Client: The target is D-malate degradation protein R from Pseudomonadota: MTQWPEVDADVSFSDDYSDLVRDGIDVAIRVGGSDDSRLVRRVLAPHRLITCAAPDYLARHGAPAKPEALGDHETLVFSHQGLPAPWRYRVNGQLHEQPVRGRMRFNNVEALRDAAIAGAGLCQVGAFLVGKQIAAGTLVPVLERYCRPGPPICAVYPSRRHLSPR

The starting nanobody is: QVQLVESGGGLVQAGGSLRLSCAASGFTVSSGSMWWYRQAPGKEREWVAAIMNDGDRTWYADSVKGRFTISRDNAKNTVYLQMNSLKPEDTAVYYCNVYRLVSEDDYGSYWGQGTQVTVSA

This is the structural model for those sequences.
Amino acid sequence: MTQWPEVDADVSFSDDYSDLVRDGIDVAIRVGGSDDSRLVRRVLAPHRLITCAAPDYLARHGAPAKPEALGDHETLVFSHQGLPAPWRYRVNGQLHEQPVRGRMRFNNVEALRDAAIAGAGLCQVGAFLVGKQIAAGTLVPVLERYCRPGPPICAVYPSRRHLSPR
Amino acid sequence: QVQLVESGGGLVQAGGSLRLSCAASGFTVSSGSMWWYRQAPGKEREWVAAIMNDGDRTWYADSVKGRFTISRDNAKNTVYLQMNSLKPEDTAVYYCNVYRLVSEDDYGSYWGQGTQVTVSA
Repeated sequence: MTQWPEVDADVSFSDDYSDLVRDGIDVAIRVGGSDDSRLVRRVLAPHRLITCAAPDYLARHGAPAKPEALGDHETLVFSHQGLPAPWRYRVNGQLHEQPVRGRMRFNNVEALRDAAIAGAGLCQVGAFLVGKQIAAGTLVPVLERYCRPGPPICAVYPSRRHLSPR
Repeated sequence: QVQLVESGGGLVQAGGSLRLSCAASGFTVSSGSMWWYRQAPGKEREWVAAIMNDGDRTWYADSVKGRFTISRDNAKNTVYLQMNSLKPEDTAVYYCNVYRLVSEDDYGSYWGQGTQVTVSA
């Protein structure tokens, strides 16, 4: 199984080709992919990281104008195994990793999103986690011009040669 | 195809009023959250006002609260920003925006071309 340390969530994959076959699972959906030659990877969608906050938070604190302004904001930090990662942006075509000071740390991305909806601060999460909230107006994207693509969302499944007959 | 066209900008003296319009096509204005942003020369685009897709909740930046009112006319498929007691610091290009789902779990962001508001002292 492949580790994906550049994804800001706790996305670590234990292999397993054996688990897919043993459990009768035809397809797994994953962020990023695997180089396991027994598995087929097909890109389904781009994945992008969105910085967002509730309208109430922004009314009280304003929106950050640049990634460097995040130090003046409450940043809701996802932390898996105790090591928070910097937030990632594209600045002038280049990767920019912005350190964030998170007083609130979360090990669950849904809880982090719910805290952002409640107006506790900014979050940076995959668009799929917040797309409905942004369309409804309960979260607002900020720093959109600095958004960069994340690893793609992929379907991962055993090759035809290795599938169990059923 | 989603299209937003702002109008109603212009030159006005401080203390005056303007009403901006955002005419929408390719979607209905009640189906998504509708937003006004502005960008002053040399500054980043900033949030001004919003009206939620549930019909009636509105939000305002502190700098405009009490002076600006966002509203929606579903029959005309148009969103308005009524701007009263205008100040020179309100001078900016004003943009209309909608966020809409482009798939079950992902959204798109759509912007108009903007309309210039200039407030003279």

Consultant: Every structure and outcome here is a computed prediction, with no experiment to confirm it.

Client: Numbering sequentially along each chain, the first mutant swaps the binder's serine 33 to phenylalanine and aspartate 106 to arginine. How does it fare?

Consultant: It is a far poorer predicted binder than the start, with no reliable pose. Ser33 originally grazes target residues Ile134 to Gly137, and Asp106 forms a salt bridge with target Arg48. Crowding by the ring and repulsion between arginines are both plausible, but the two swaps can't be separated here.

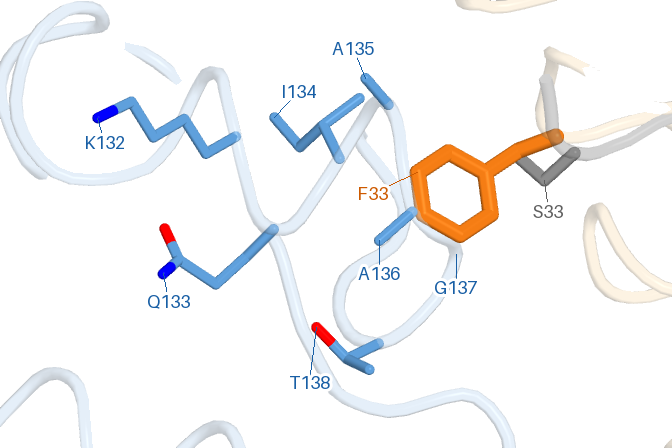
Serine 33 to phenylalanine, overlaid on the earlier pose, with the old side chain gray, the new one orange and target residues Lys132 to Thr138 blue. Throughout, dashed lines are the polar contacts of just the one model drawn; the text goes by what most predictions agree on, which may be fewer bonds.

Client: What about glycine 32 to methionine?

Consultant: That badly underperforms the start in silico. Gly32 only brushes target Ala135, yet with methionine the nanobody has no dependable placement. So light a contact doesn't explain the loss.

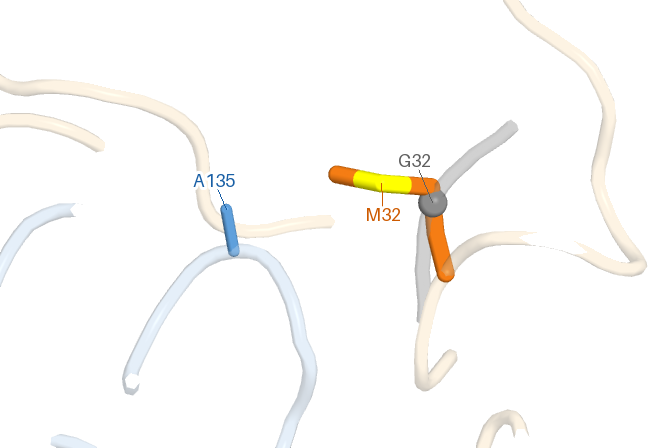
Glycine 32 to methionine, beside target Ala135.

Client: And tyrosine 99 to phenylalanine with aspartate 105 to tyrosine?

Consultant: This is a better predicted binder and becomes the current lead. Phe99 lies against target Ile134 and Pro141, as tyrosine does. Tyr105 keeps aspartate's contact with target Phe128, adds a backbone-to-backbone hydrogen bond there and reaches target Ala45. An aromatic ring probably suits that nonpolar patch better than a charge.

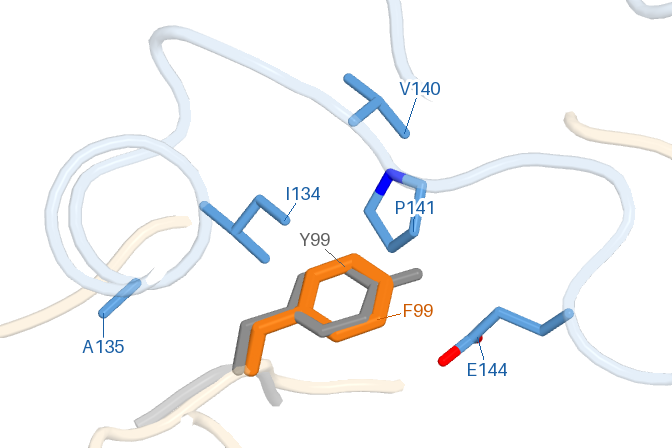
Tyrosine 99 to phenylalanine, near target Ile134, Pro141 and Glu144.

Client: Suppose we swap phenylalanine 99 to tyrosine, reversing that change?

Consultant: It outperforms the current lead in silico and replaces it. Both rings meet target Ile134 and Pro141, so the contacts don't show why the hydroxyl helps. Tyr105 is now the only difference from the start, which isolates it as beneficial.

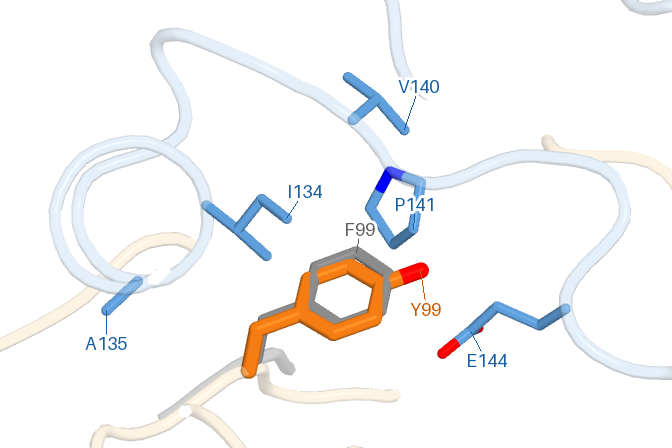
Phenylalanine 99 to tyrosine, near target Ile134, Pro141 and Glu144.

Client: How about glycine 32 to serine, tyrosine 99 to histidine and leucine 101 to phenylalanine together?

Consultant: They make a much poorer predicted binder, whose position is uncertain. In the current lead, Gly32 skims target Ala135, Tyr99 covers target Ile134 and Pro141, and Leu101 nestles against the target helix at Gly131, Lys132 and Ala135. Any of the swaps might disturb that fit.

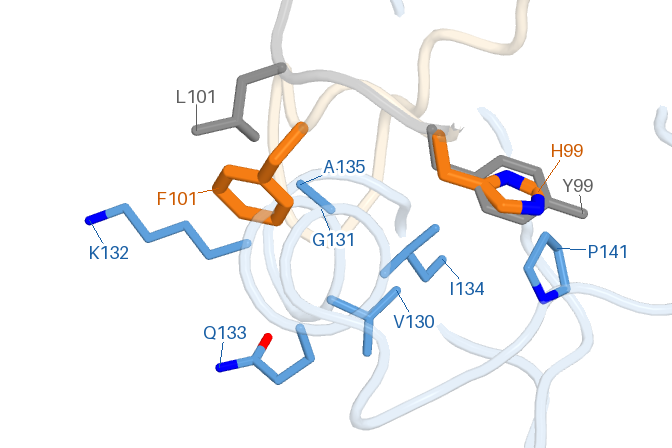
Leucine 101 to phenylalanine and tyrosine 99 to histidine, overlaid on the earlier pose by target Val130 to Ala135 and Pro141.

Client: What does asparagine 53 to serine do?

Consultant: Predicted binding is about unchanged, so the current lead stays. Asn53 makes only glancing contact with target Ala136 and serine makes nothing lasting, so there seems little to lose.

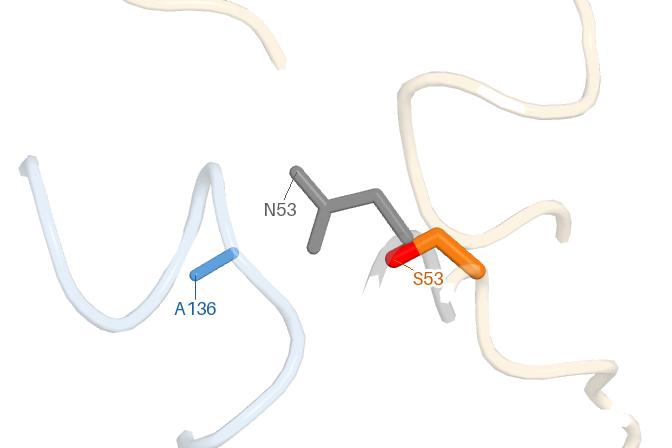
Asparagine 53 to serine, beside target Ala136.

Client: And glycine 32 to alanine with leucine 101 to tyrosine?

Consultant: The pair underperforms severely in silico, leaving no trustworthy pose. Tyrosine may be too bulky for leucine's place against target Gly131, Lys132 and Ala135. However, replacing Gly32, near that same alanine, can be damaging by itself, so the cause is unclear.

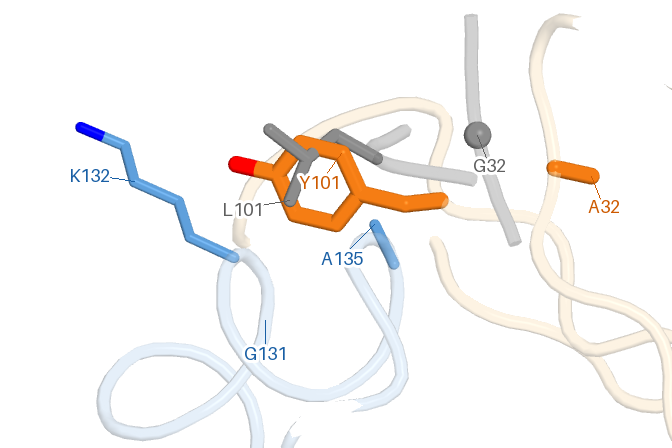
Leucine 101 to tyrosine and glycine 32 to alanine, with target Gly131, Lys132 and Ala135.

Client: What of leucine 101 to phenylalanine with aspartate 106 to asparagine?

Consultant: This mutant is a far poorer predicted binder and can't be placed with confidence. Asparagine lacks the charge that pairs Asp106 with target Arg48, while phenylalanine puts a rigid ring where leucine fits the target helix. Either could be responsible.

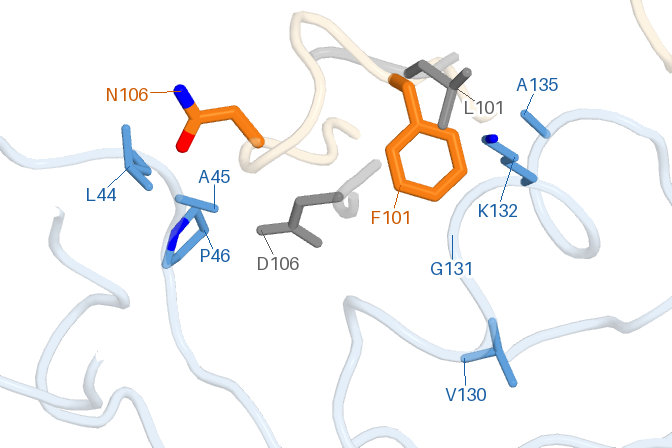
Leucine 101 to phenylalanine and aspartate 106 to asparagine, overlaid on the earlier pose near target Leu44 to Pro46, Gly131, Lys132 and Ala135.

Client: How does tryptophan 35 to histidine compare?

Consultant: It outperforms the current lead in silico and is carried forward. Histidine keeps tryptophan's contact with target Val140, and hydrogen bonds appear elsewhere: binder Ser33 to the backbone of target Ile134, and binder Asn53 to the backbone of target Ala135 and Ala136. The smaller ring may let these binder loops settle closer to the end of the helix.

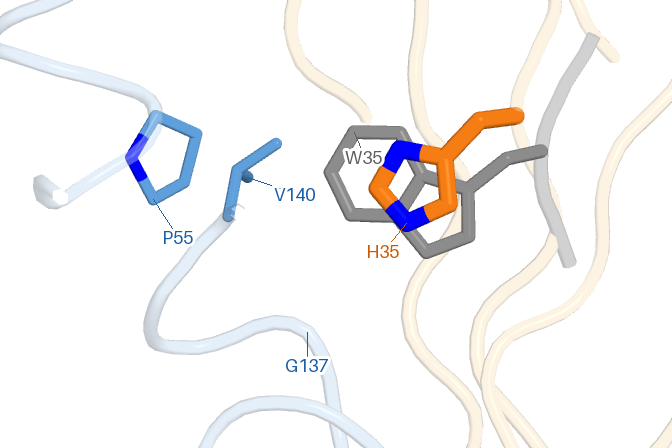
Tryptophan 35 to histidine, with target Pro55, Gly137 and Val140.

Client: And tyrosine 107 to lysine?

Consultant: The result is a much poorer predicted binder with no settled pose. Tyr107 rests against target Ile50, Gly131, Ile134 and Pro141, hydrogen-bonds to target Glu144, and bonds through its backbone to target Arg48. A flexible, charged lysine presumably can't replace a ring in that largely nonpolar site.

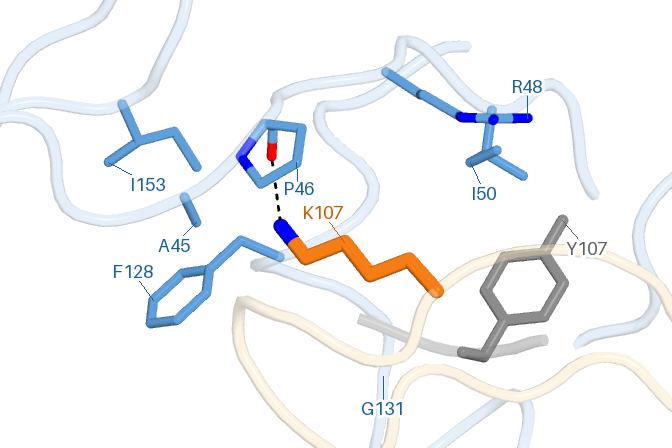
Tyrosine 107 to lysine, near target Arg48, Ile50, Phe128 and Gly131.

Client: What happens with aspartate 106 to threonine?

Consultant: In silico it underperforms by a wide margin, and no convincing complex emerges. Neutral threonine can't form aspartate's salt bridge with target Arg48. Because this swap comes alone, it is the clearest sign that the charge pair matters.

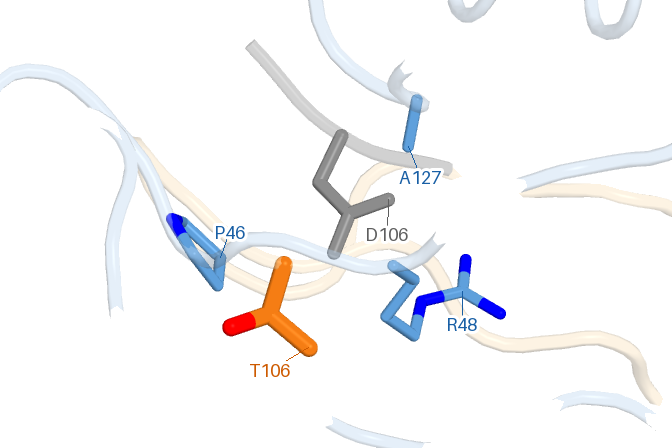
Aspartate 106 to threonine, overlaid on the earlier pose with target Pro46, Arg48 and Ala127.

Client: And tyrosine 99 to valine?

Consultant: Valine gives a far poorer predicted binder. It still touches target Ile134 but loses target Pro141, suggesting that this position needs a ring's reach to span both.

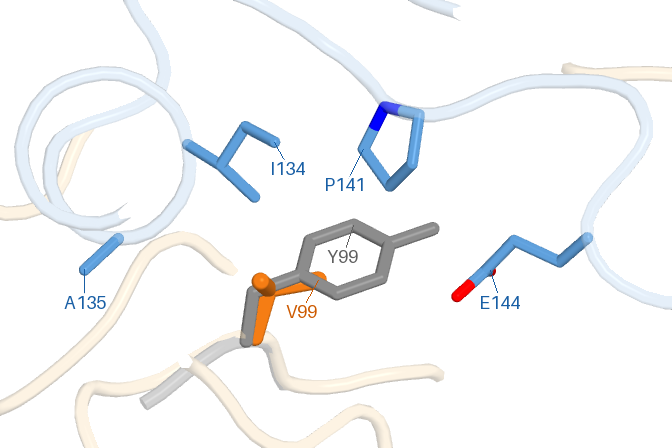
Tyrosine 99 to valine, with target Ile134, Ala135, Pro141 and Glu144.

Client: What about glycine 108 to alanine?

Consultant: It comes out about level in silico and isn't kept. Neither residue holds a contact with the target, and the extra methyl seems tolerated.

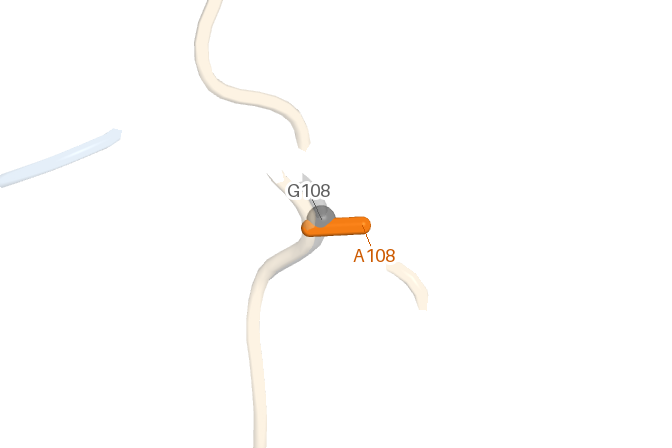
Glycine 108 to alanine, with no target residue near enough to draw.

Client: How does tyrosine 105 to tryptophan do?

Consultant: It is a comparable predicted binder, so Tyr105 stays. The backbone hydrogen bond with target Phe128 persists, while packing shifts from that residue to target Ala45 and Ile153. It looks like an even trade of nonpolar contacts.

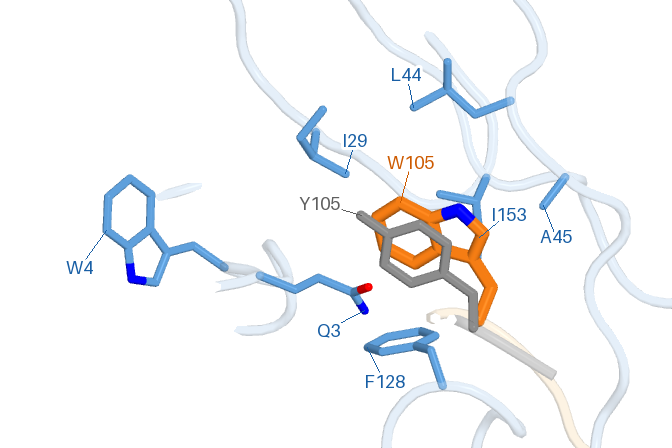
Tyrosine 105 to tryptophan, near target Ala45, Phe128 and Ile153.

Client: Consider arginine 100 to threonine, leucine 101 to tryptophan and tyrosine 105 to aspartate.

Consultant: That mutant underperforms heavily in silico, with no credible pose. Arg100 hardly meets target Ala135, so I suspect the other swaps more: tryptophan may crowd leucine's spot on the target helix, and aspartate undoes the earlier gain beside target Phe128. Their shares of the loss are unknown.

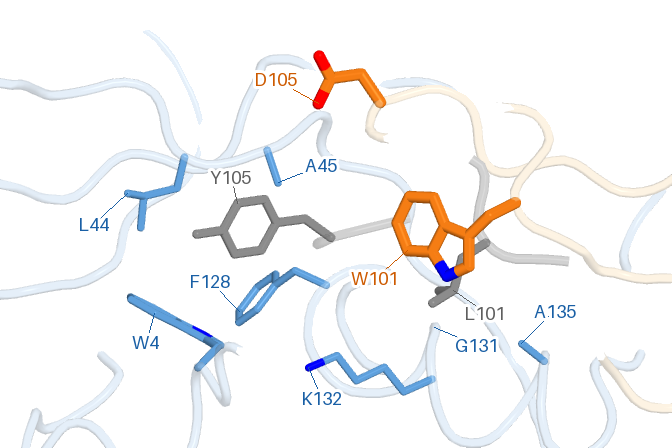
Leucine 101 to tryptophan and tyrosine 105 to aspartate, overlaid on the earlier pose near target Ala45, Phe128, Gly131, Lys132 and Ala135.

Client: And glycine 32 to phenylalanine with tyrosine 107 to tryptophan?

Consultant: It is a much poorer predicted binder, though it retains a pose. Trp107 keeps most of tyrosine's contacts and adds target Ala127, but drops the hydrogen bond to target Glu144. Phe32 loses glycine's faint touch on target Ala135. Elsewhere, binder Glu44 gains packing against target Arg145, but His35 leaves target Val140, and Ser33 and Asn53 lose their bonds to target Ile134 and Ala135. Either larger residue might be shifting the interface.

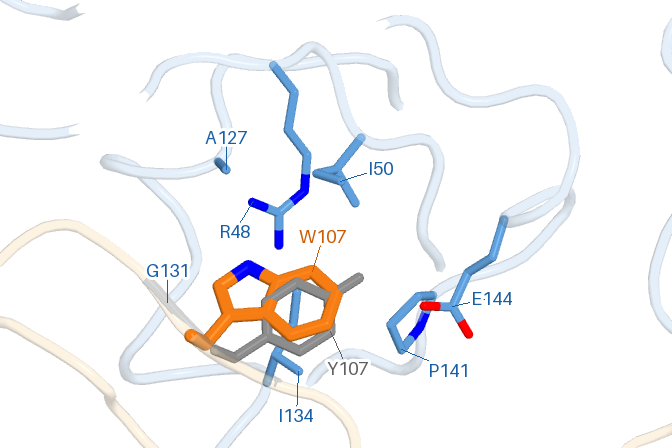
Tyrosine 107 to tryptophan, among target Arg48, Ile50, Ala127, Ile134, Pro141 and Glu144.

Client: What does glutamate 104 to aspartate change?

Consultant: Very little in silico, and the current lead stands. Both side chains carry the same charge, and neither engages the target consistently.

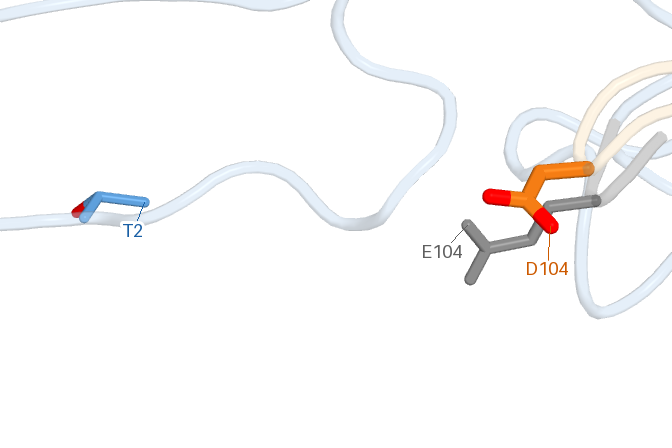
Glutamate 104 to aspartate, with target Thr2.

Client: How about methionine 52 to glycine, asparagine 53 to serine and arginine 57 to lysine?

Consultant: Together they outperform the current lead in silico, and all three are kept. Met52's packing against target Gly137 gives way to a light touch on target Ala136. Ser53 retains the backbone bond with that alanine but loses asparagine's packing there and its bond to target Ala135. Lys57 gives up arginine's marginal contact with target Thr138, and binder Trp59 exchanges target Asp56 for Gly137. These are mostly losses, so the contacts don't explain the gain, and no single swap can take the credit.

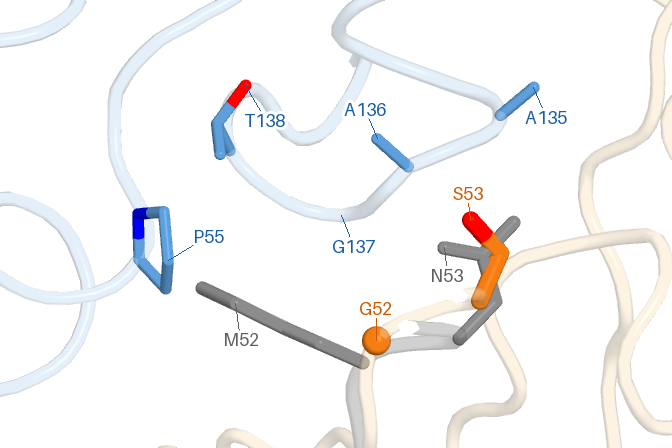
Asparagine 53 to serine and methionine 52 to glycine, with target Pro55 and Ala135 to Thr138.

Client: Which design is best overall?

Consultant: That one, a far better predicted binder than the start. It carries His35, Gly52, Ser53, Lys57 and Tyr105: QVQLVESGGGLVQAGGSLRLSCAASGFTVSSGSMHWYRQAPGKEREWVAAIGSDGDKTWYADSVKGRFTISRDNAKNTVYLQMNSLKPEDTAVYYCNVYRLVSEYDYGSYWGQGTQVTVSA

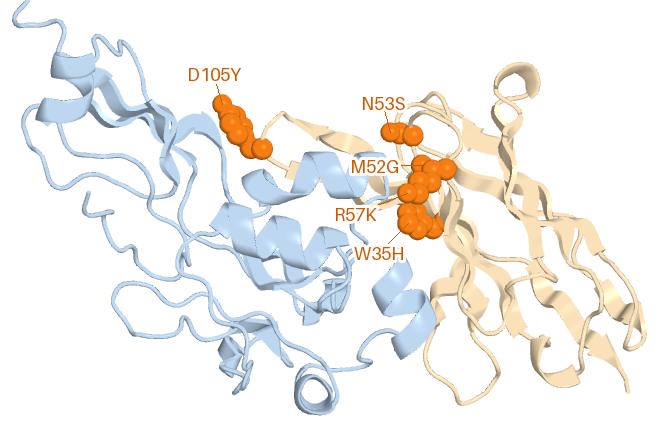
The whole final complex, with the target pale blue, the binder pale orange and side chains that differ from the start as orange spheres.

Client: So what does this target want from a binder?

Consultant: The predictions favor a CDR3 loop that covers the nonpolar surface around target Phe128 to Pro141 and pairs with nearby charges. That means Tyr99 spanning target Ile134 and Pro141, Leu101 against the helix, tyrosine or tryptophan at binder position 105 near target Ala45, and negative Asp106 opposite target Arg48. Tyr107 supplies both packing and a hydrogen bond to target Glu144.

Around that core, they favor histidine over tryptophan at binder position 35, with Ser33 and Ser53 bonding to the target backbone from Ile134 to Ala136. In the framework, Trp47 and Trp59 rest by target Pro55 and Glu44 pairs with target Arg145, though no swap tests these.

They argue against removing the binder's charge at 106, shrinking Tyr99 to valine or putting lysine at 107. Keeping Gly32 and avoiding rings at 101 also look prudent, although among those swaps only methionine at 32 appears alone. Conservative swaps at 104 and 108, which lack lasting target contacts, bring no predicted gain.